The target is a bacterial DUF1476 domain-containing protein.

Target sequence: MSSFNDRKDAFENKFAHDEGLRFRVEARTCKLFGLWVAEQLGLNGADATTYAGEVVAANLEEAGFDDVKRKVRPDIDAKGLDISDHMLDTMLDQFAQTAKEQIMAE

Starting antibody Fv, with heavy (HC) and light (LC) chains each numbered sequentially: VH: QITLKESGPTLVKPTQTLTLTCTVSGFSLEPGLINWIRQPPGKALEWLGVIYFFNPPAYNAAFMSRLTITKDNSKNQVVLTMNNMDPVDTATYYCARTIVDEDKLPSPYWGQGTLVTVSS VL: DIQMTQSPSSLSASVGDRVTITCKASQHSNHLFAWYQQKPGKAPKLLIYDTDKLETGVPDRFSGSGYGTDFTFTISSLQPEDIATYFCQHLGPRTLTFGQGTKLEIK

All structures and changes in binding described here are computed, and none is confirmed by measurement.

## Design 1: HC positions 31, 54 and 103

Benchmarked against the starting baseline, HC p.Pro31Gln + p.Phe54Ser + p.Asp103Glu ranks lower for predicted binding. In the baseline, HC Phe54 in CDR-H2 lies against target Leu43, Thr50, Tyr51 and Glu54, HC Asp103 forms a salt bridge with target Arg28, and HC Pro31 grazes target Thr50. The variant cannot be placed reliably. Losing the broad aromatic surface is a plausible cost, but the three effects are inseparable.

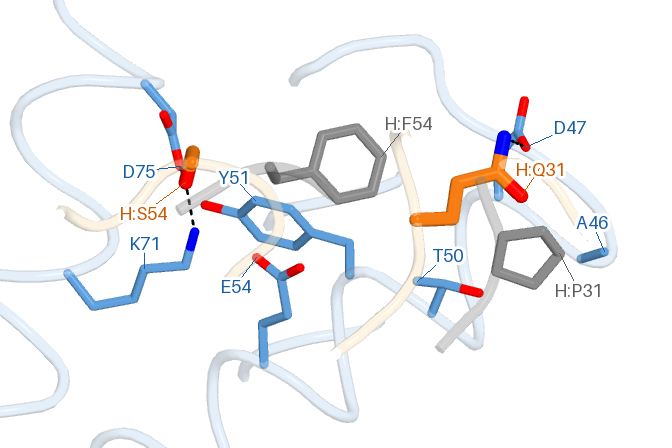
HC p.Phe54Ser + p.Pro31Gln near target Thr50, Tyr51 and Glu54, with old side chains gray, new ones orange and target residues blue. Here and below, any dashes link polar atoms that lie close in one sampled model; the text goes by what most predictions agree on, which may be fewer bonds.

## Design 2: HC position 31

Per the model, HC p.Pro31Lys probably impairs recognition of the target. This CDR-H1 proline only brushes target Thr50, and the lysine variant yields no trustworthy complex, so contacts do not explain the decline. The baseline stays.

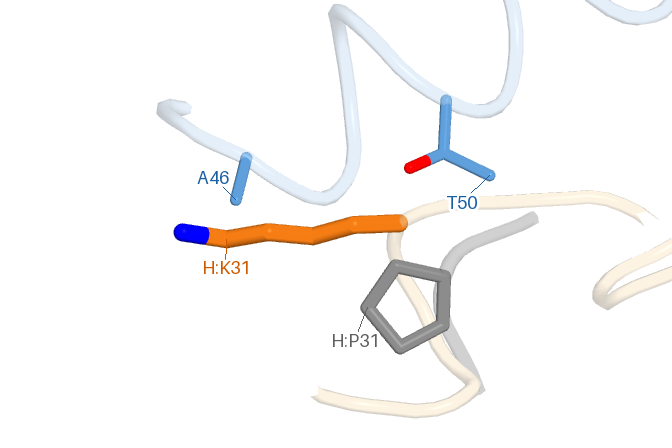
HC p.Pro31Lys beside target Ala46 and Thr50.

## Design 3: HC positions 100 and 102, LC position 32

The model suggests that HC p.Val100Phe + HC p.Glu102Asp + LC p.Leu32Phe leaves affinity far higher than before. In CDR-H3, HC Val100 hardly reaches target Gly53, whereas phenylalanine rests on both Gly53 and Thr50. A helical glycine leaves a shallow hollow that a ring can cover. HC Asp102 keeps the glutamate's contact with target Lys31 and adds salt bridges to target Arg28 and Lys31, suggesting that the shorter acid places its charge better. LC Phe32, like the leucine, touches target Leu60.

No single mutation can take the credit, and all three enter the baseline.

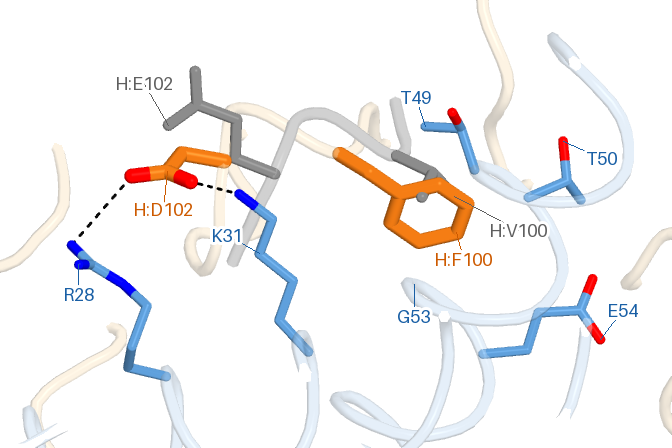
HC p.Val100Phe + p.Glu102Asp with target Arg28, Lys31, Thr50 and Gly53.

## Design 4: HC positions 54 and 100, LC position 31

The predicted effect of HC p.Phe54Tyr + HC p.Phe100Val + LC p.His31Leu is a large reduction in target engagement. The mutations add a hydroxyl to the ring facing target Leu43 and Tyr51, remove the ring covering target Thr50 and Gly53, and replace a histidine touching target Gly20 and Phe23. Any could contribute, and no dependable structure distinguishes them. None is kept.

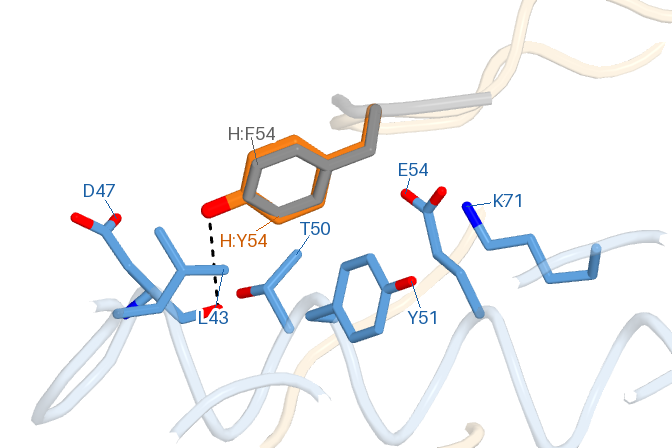
HC p.Phe54Tyr among target Leu43, Asp47, Thr50, Tyr51 and Glu54.

## Design 5: HC position 105

Compared with the baseline, HC p.Leu105Asp ranks far lower for predicted binding and is dropped. This CDR-H3 leucine sits against target Val56 and Ala57. The variant's placement is uncertain, but a carboxylate here would probably lose hydrophobic contact and shed water without finding a compensating charge.

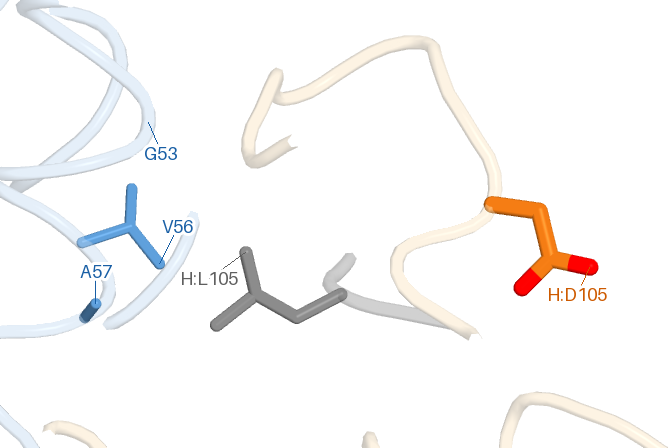
HC p.Leu105Asp, laid onto the baseline pose, near target Gly53, Val56 and Ala57.

## Design 6: HC position 52

According to the model, HC p.Tyr52Arg probably impairs recognition severely. HC Tyr52 in CDR-H2 leans on target Glu54. Arginine could in principle pair with that acid, yet scarcely touches it. Nearby HC Asn55 also stops packing against target Glu54, although the loop gains hydrogen bonds. The ring's fit seems to matter more than opposite charge, and tyrosine stays.

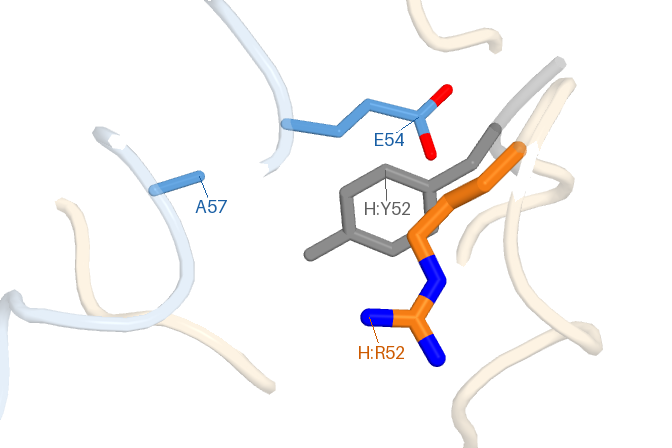
HC p.Tyr52Arg beside target Glu54 and Ala57.

## Design 7: HC position 31

The model suggests that HC p.Pro31Asn leaves affinity about where it was. Proline has no persistent contact in this baseline, and asparagine merely skims target Thr50. Neighboring HC Glu30 gains a backbone hydrogen bond to target Thr50 but approaches the like-charged target Asp47, changes that may offset each other. The baseline keeps proline.

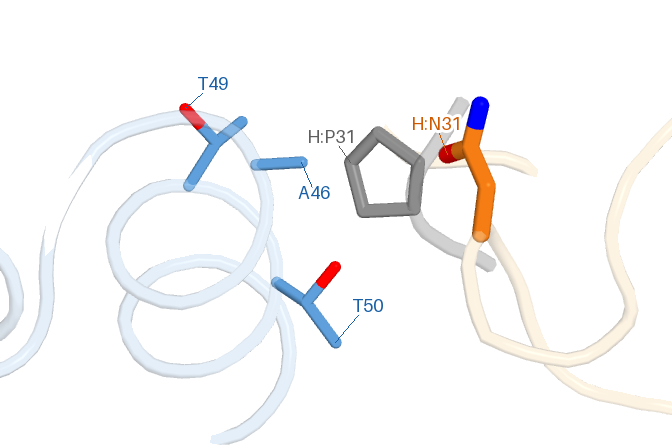
HC p.Pro31Asn near target Ala46, Thr49 and Thr50.

## Design 8: HC position 33

With HC p.Leu33Phe, predicted target engagement improves over the baseline. The CDR-H1 leucine makes no lasting contact, while phenylalanine reaches target Glu54 and Ala57, apparently filling unused space beside the helix. Elsewhere, HC Asp102 gains a backbone hydrogen bond to target Lys31, and HC Asp103 leaves target Ala27. The mutation joins the baseline.

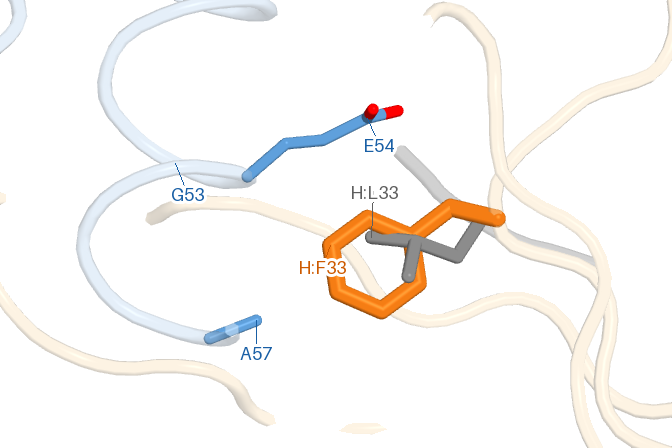
HC p.Leu33Phe with target Gly53, Glu54 and Ala57.

## Design 9: HC position 103, LC positions 30 and 93

Set against the baseline, HC p.Asp103Ser + LC p.Asn30Tyr + LC p.Pro93Val ranks lower for computed binding. HC Ser103 touches target Ala27 but gives up the aspartate's salt bridge to target Arg28 and contact with Lys31. LC Tyr30 keeps target Phe23 and adds Glu19, while LC Val93 meets target Glu61 as proline does. The lost charge pair is a likely cause, though not isolated. The baseline is unchanged.

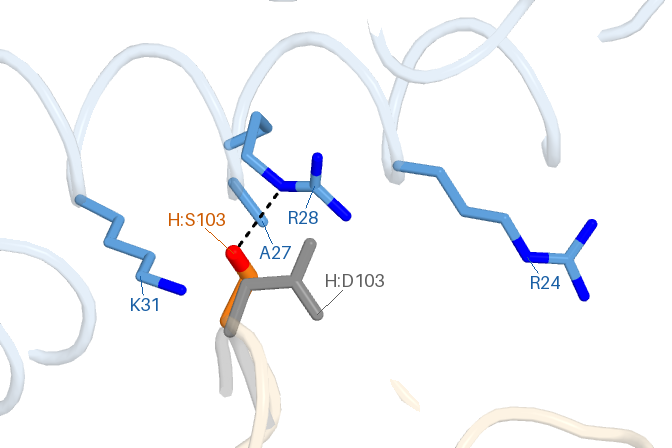
HC p.Asp103Ser near target Arg24, Ala27, Arg28 and Lys31.

## Design 10: HC position 103

Per the model, HC p.Asp103Arg probably weakens recognition greatly. Where aspartate sits against target Arg28 and Lys31, arginine finds no stable partner. The binder shifts, and HC Phe100 loses contact with target Lys31, Thr49 and Ala52. Reversing a charge beside a basic patch plausibly turns attraction into repulsion. Aspartate stays.

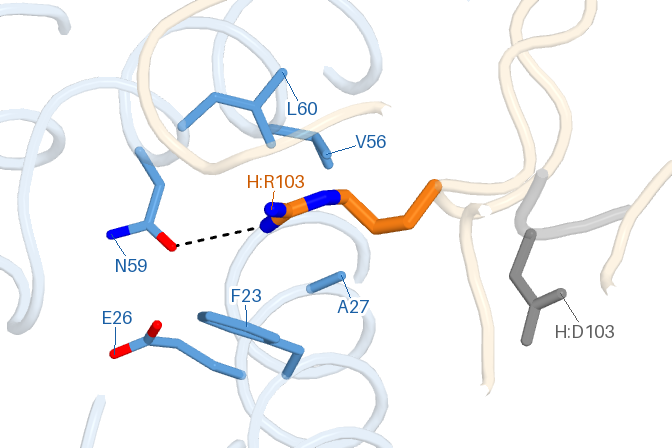
HC p.Asp103Arg, with the old binder laid onto the new pose, near target Phe23, Glu26 and Ala27.

## Design 11: LC position 92

Modelled affinity after LC p.Gly92Ile remains about the same. The CDR-L3 glycine has only glancing contact with target Leu60, and isoleucine settles against it. LC Phe32 already touches that leucine, which may leave little to gain. The mutation is not carried forward.

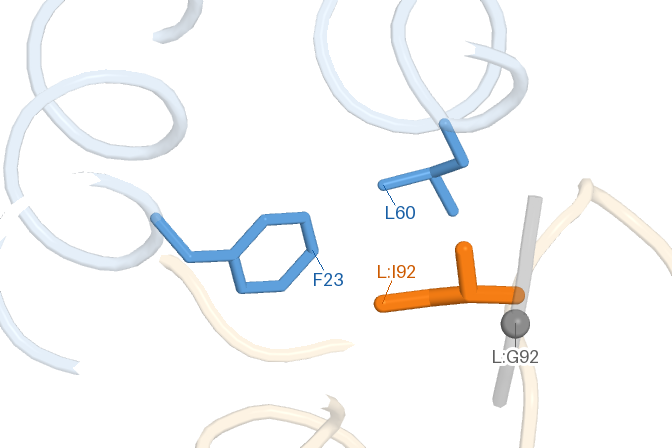
LC p.Gly92Ile beside target Phe23 and Leu60.

## Design 12: HC positions 33 and 53, LC position 32

The computed effect of HC p.Phe33Leu + HC p.Phe53Ser + LC p.Phe32Leu is reduced target engagement. HC Leu33 loses target Glu54 and Ala57. HC Ser53 preserves a backbone hydrogen bond to target Glu54 but no longer covers Thr50. LC Leu32 holds target Leu60 while losing Phe23 and Val56. Each ring's removal costs contact, though their shares of the decline are unknown. All three rings stay.

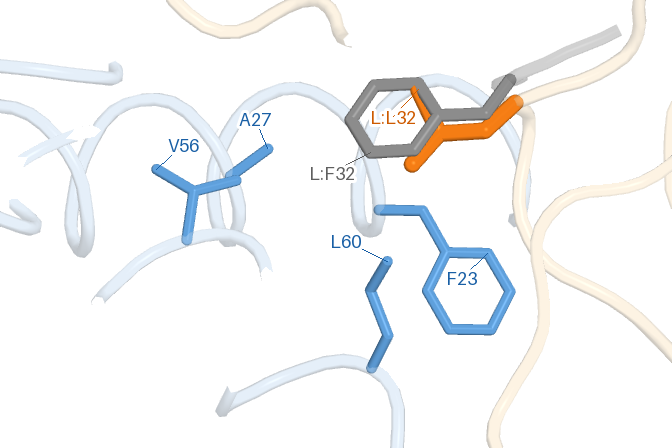
LC p.Phe32Leu among target Phe23, Ala27, Val56 and Leu60.

## Design 13: LC position 92

Benchmarked against the baseline, LC p.Gly92Trp ranks about equally for predicted binding. Tryptophan lies against target Leu60 and Glu62, well beyond glycine's reach, but LC Phe32 loses target Val56. The added bulk appears to trade one contact for another, and glycine remains.

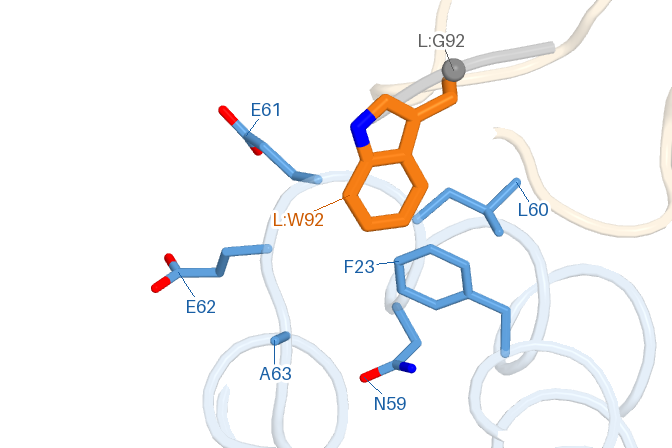
LC p.Gly92Trp near target Phe23, Leu60 and Glu62.

## Design 14: LC position 93

In the model, LC p.Pro93Trp probably enhances recognition of the target. The CDR-L3 proline touches only target Glu61, whereas tryptophan spans Ala58, Leu60 and Glu61 at the helix end. LC Asn30 also gains contact with target Leu60 and hydrogen bonds to the backbone of target Asn59 and Glu62, although LC His28 loses packing against target Glu19. Both the broad indole and the new bonds may contribute. The mutation enters the baseline.

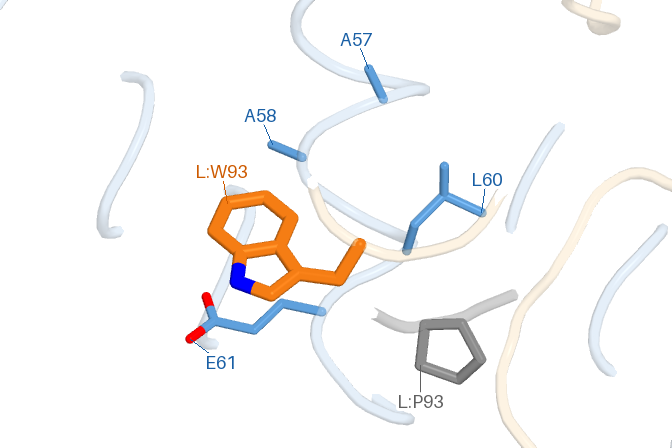
LC p.Pro93Trp with target Ala57, Ala58, Leu60 and Glu61.

## Design 15: HC position 52

The model suggests that HC p.Tyr52Arg, made on the updated baseline, leaves affinity far lower than before. Arginine again replaces tyrosine's packing against target Glu54 with a faint touch, and HC Asn55 again loses its packing there. The intervening gains apparently cannot make up for this ring, so it is retained.

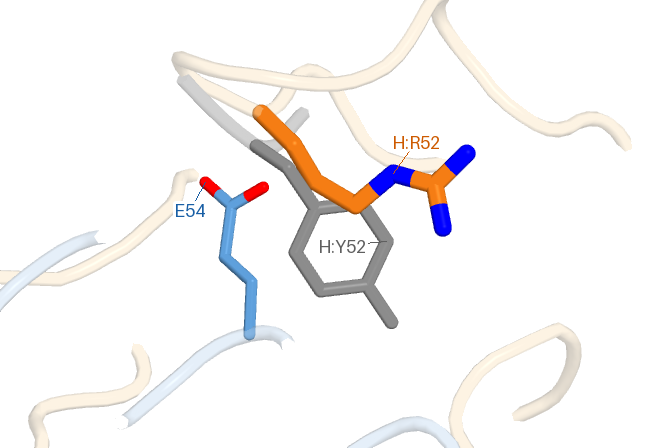
HC p.Tyr52Arg beside target Glu54.

## Design 16: LC position 92

With LC p.Gly92Lys, predicted target engagement falls below the baseline. Like glycine, lysine only grazes target Leu60, while LC Asn30 loses that leucine and its hydrogen bond to the backbone of target Asn59. Since isoleucine and tryptophan were tolerated on the previous baseline, charge beside a nonpolar patch is a likelier problem than size. Glycine stays.

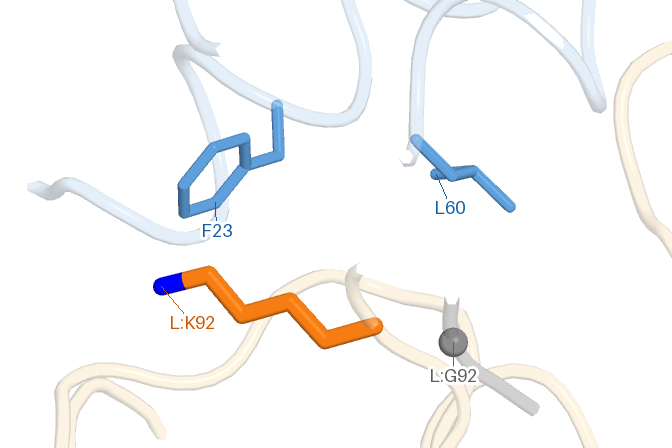
LC p.Gly92Lys near target Phe23 and Leu60.

## Design 17: HC positions 52 and 100, LC position 32

Relative to the baseline, HC p.Tyr52Val + HC p.Phe100Ser + LC p.Phe32Ile ranks far lower for predicted binding and is discarded. It removes HC Tyr52 from target Glu54, HC Phe100 from target Lys31, Thr49, Ala52, Gly53 and Val56, and LC Phe32 from target Phe23, Val56 and Leu60. No reliable complex emerges. The smaller side chains probably cannot cover these surfaces, but their individual costs are unresolved.

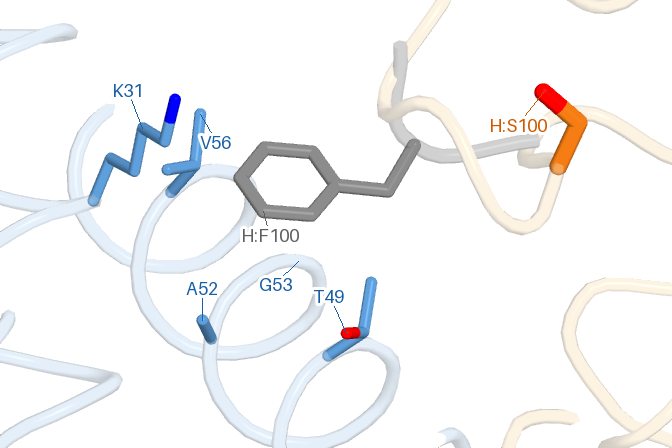
HC p.Phe100Ser, laid onto the baseline pose, near target Lys31, Thr49, Ala52, Gly53 and Val56.

## The final design

Design 14 is the best overall, with a confidently modelled interface and predicted binding far above the start. It carries HC p.Leu33Phe + p.Val100Phe + p.Glu102Asp and LC p.Leu32Phe + p.Pro93Trp.

Final sequence: VH: QITLKESGPTLVKPTQTLTLTCTVSGFSLEPGFINWIRQPPGKALEWLGVIYFFNPPAYNAAFMSRLTITKDNSKNQVVLTMNNMDPVDTATYYCARTIFDDDKLPSPYWGQGTLVTVSS VL: DIQMTQSPSSLSASVGDRVTITCKASQHSNHFFAWYQQKPGKAPKLLIYDTDKLETGVPDRFSGSGYGTDFTFTISSLQPEDIATYFCQHLGWRTLTFGQGTKLEIK

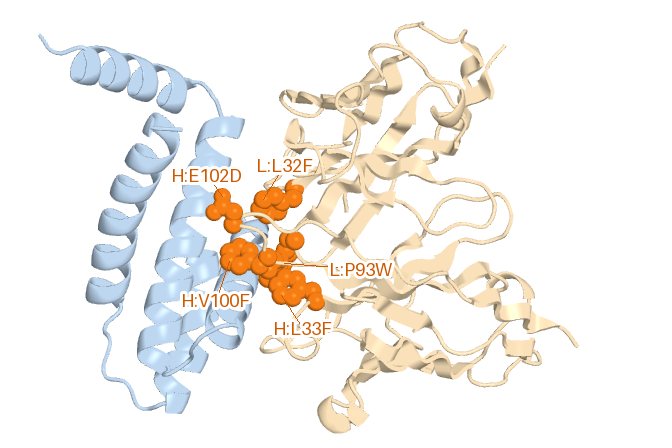
The whole final complex, with the target pale blue, the binder pale orange and side chains that differ from the start as orange spheres.

## What this target wants from a binder

The predictions favor aromatic and nonpolar side chains along the target's helical surface from Thr49 to Glu61. HC Phe33, Tyr52, Phe53 and Phe54 gather around target Thr50 and Glu54, supported by CDR-H2 backbone hydrogen bonds. HC Phe100 covers target Gly53, HC Leu105 meets target Val56 and Ala57, and LC Phe32 and Trp93 share target Leu60. Single mutations support HC Phe33, Tyr52 and Leu105 and LC Trp93, while evidence for the other rings comes from combinations.

Opposite target Arg28 and Lys31, the predictions favor short acids at HC 102 and 103, with the more direct evidence at 103. HC Asn55 and LC His28 and Asn30 supply further hydrogen bonds in the final model.

They disfavor arginine at HC 52 or 103, aspartate at HC 105, lysine at HC 31 or LC 92, and shrinking several interface rings together. Extra contact alone is not enough, as large hydrophobic residues at LC 92 bring no predicted gain. Added bulk is favored where it reaches uncovered target surface while leaving the main packing and salt bridges in place.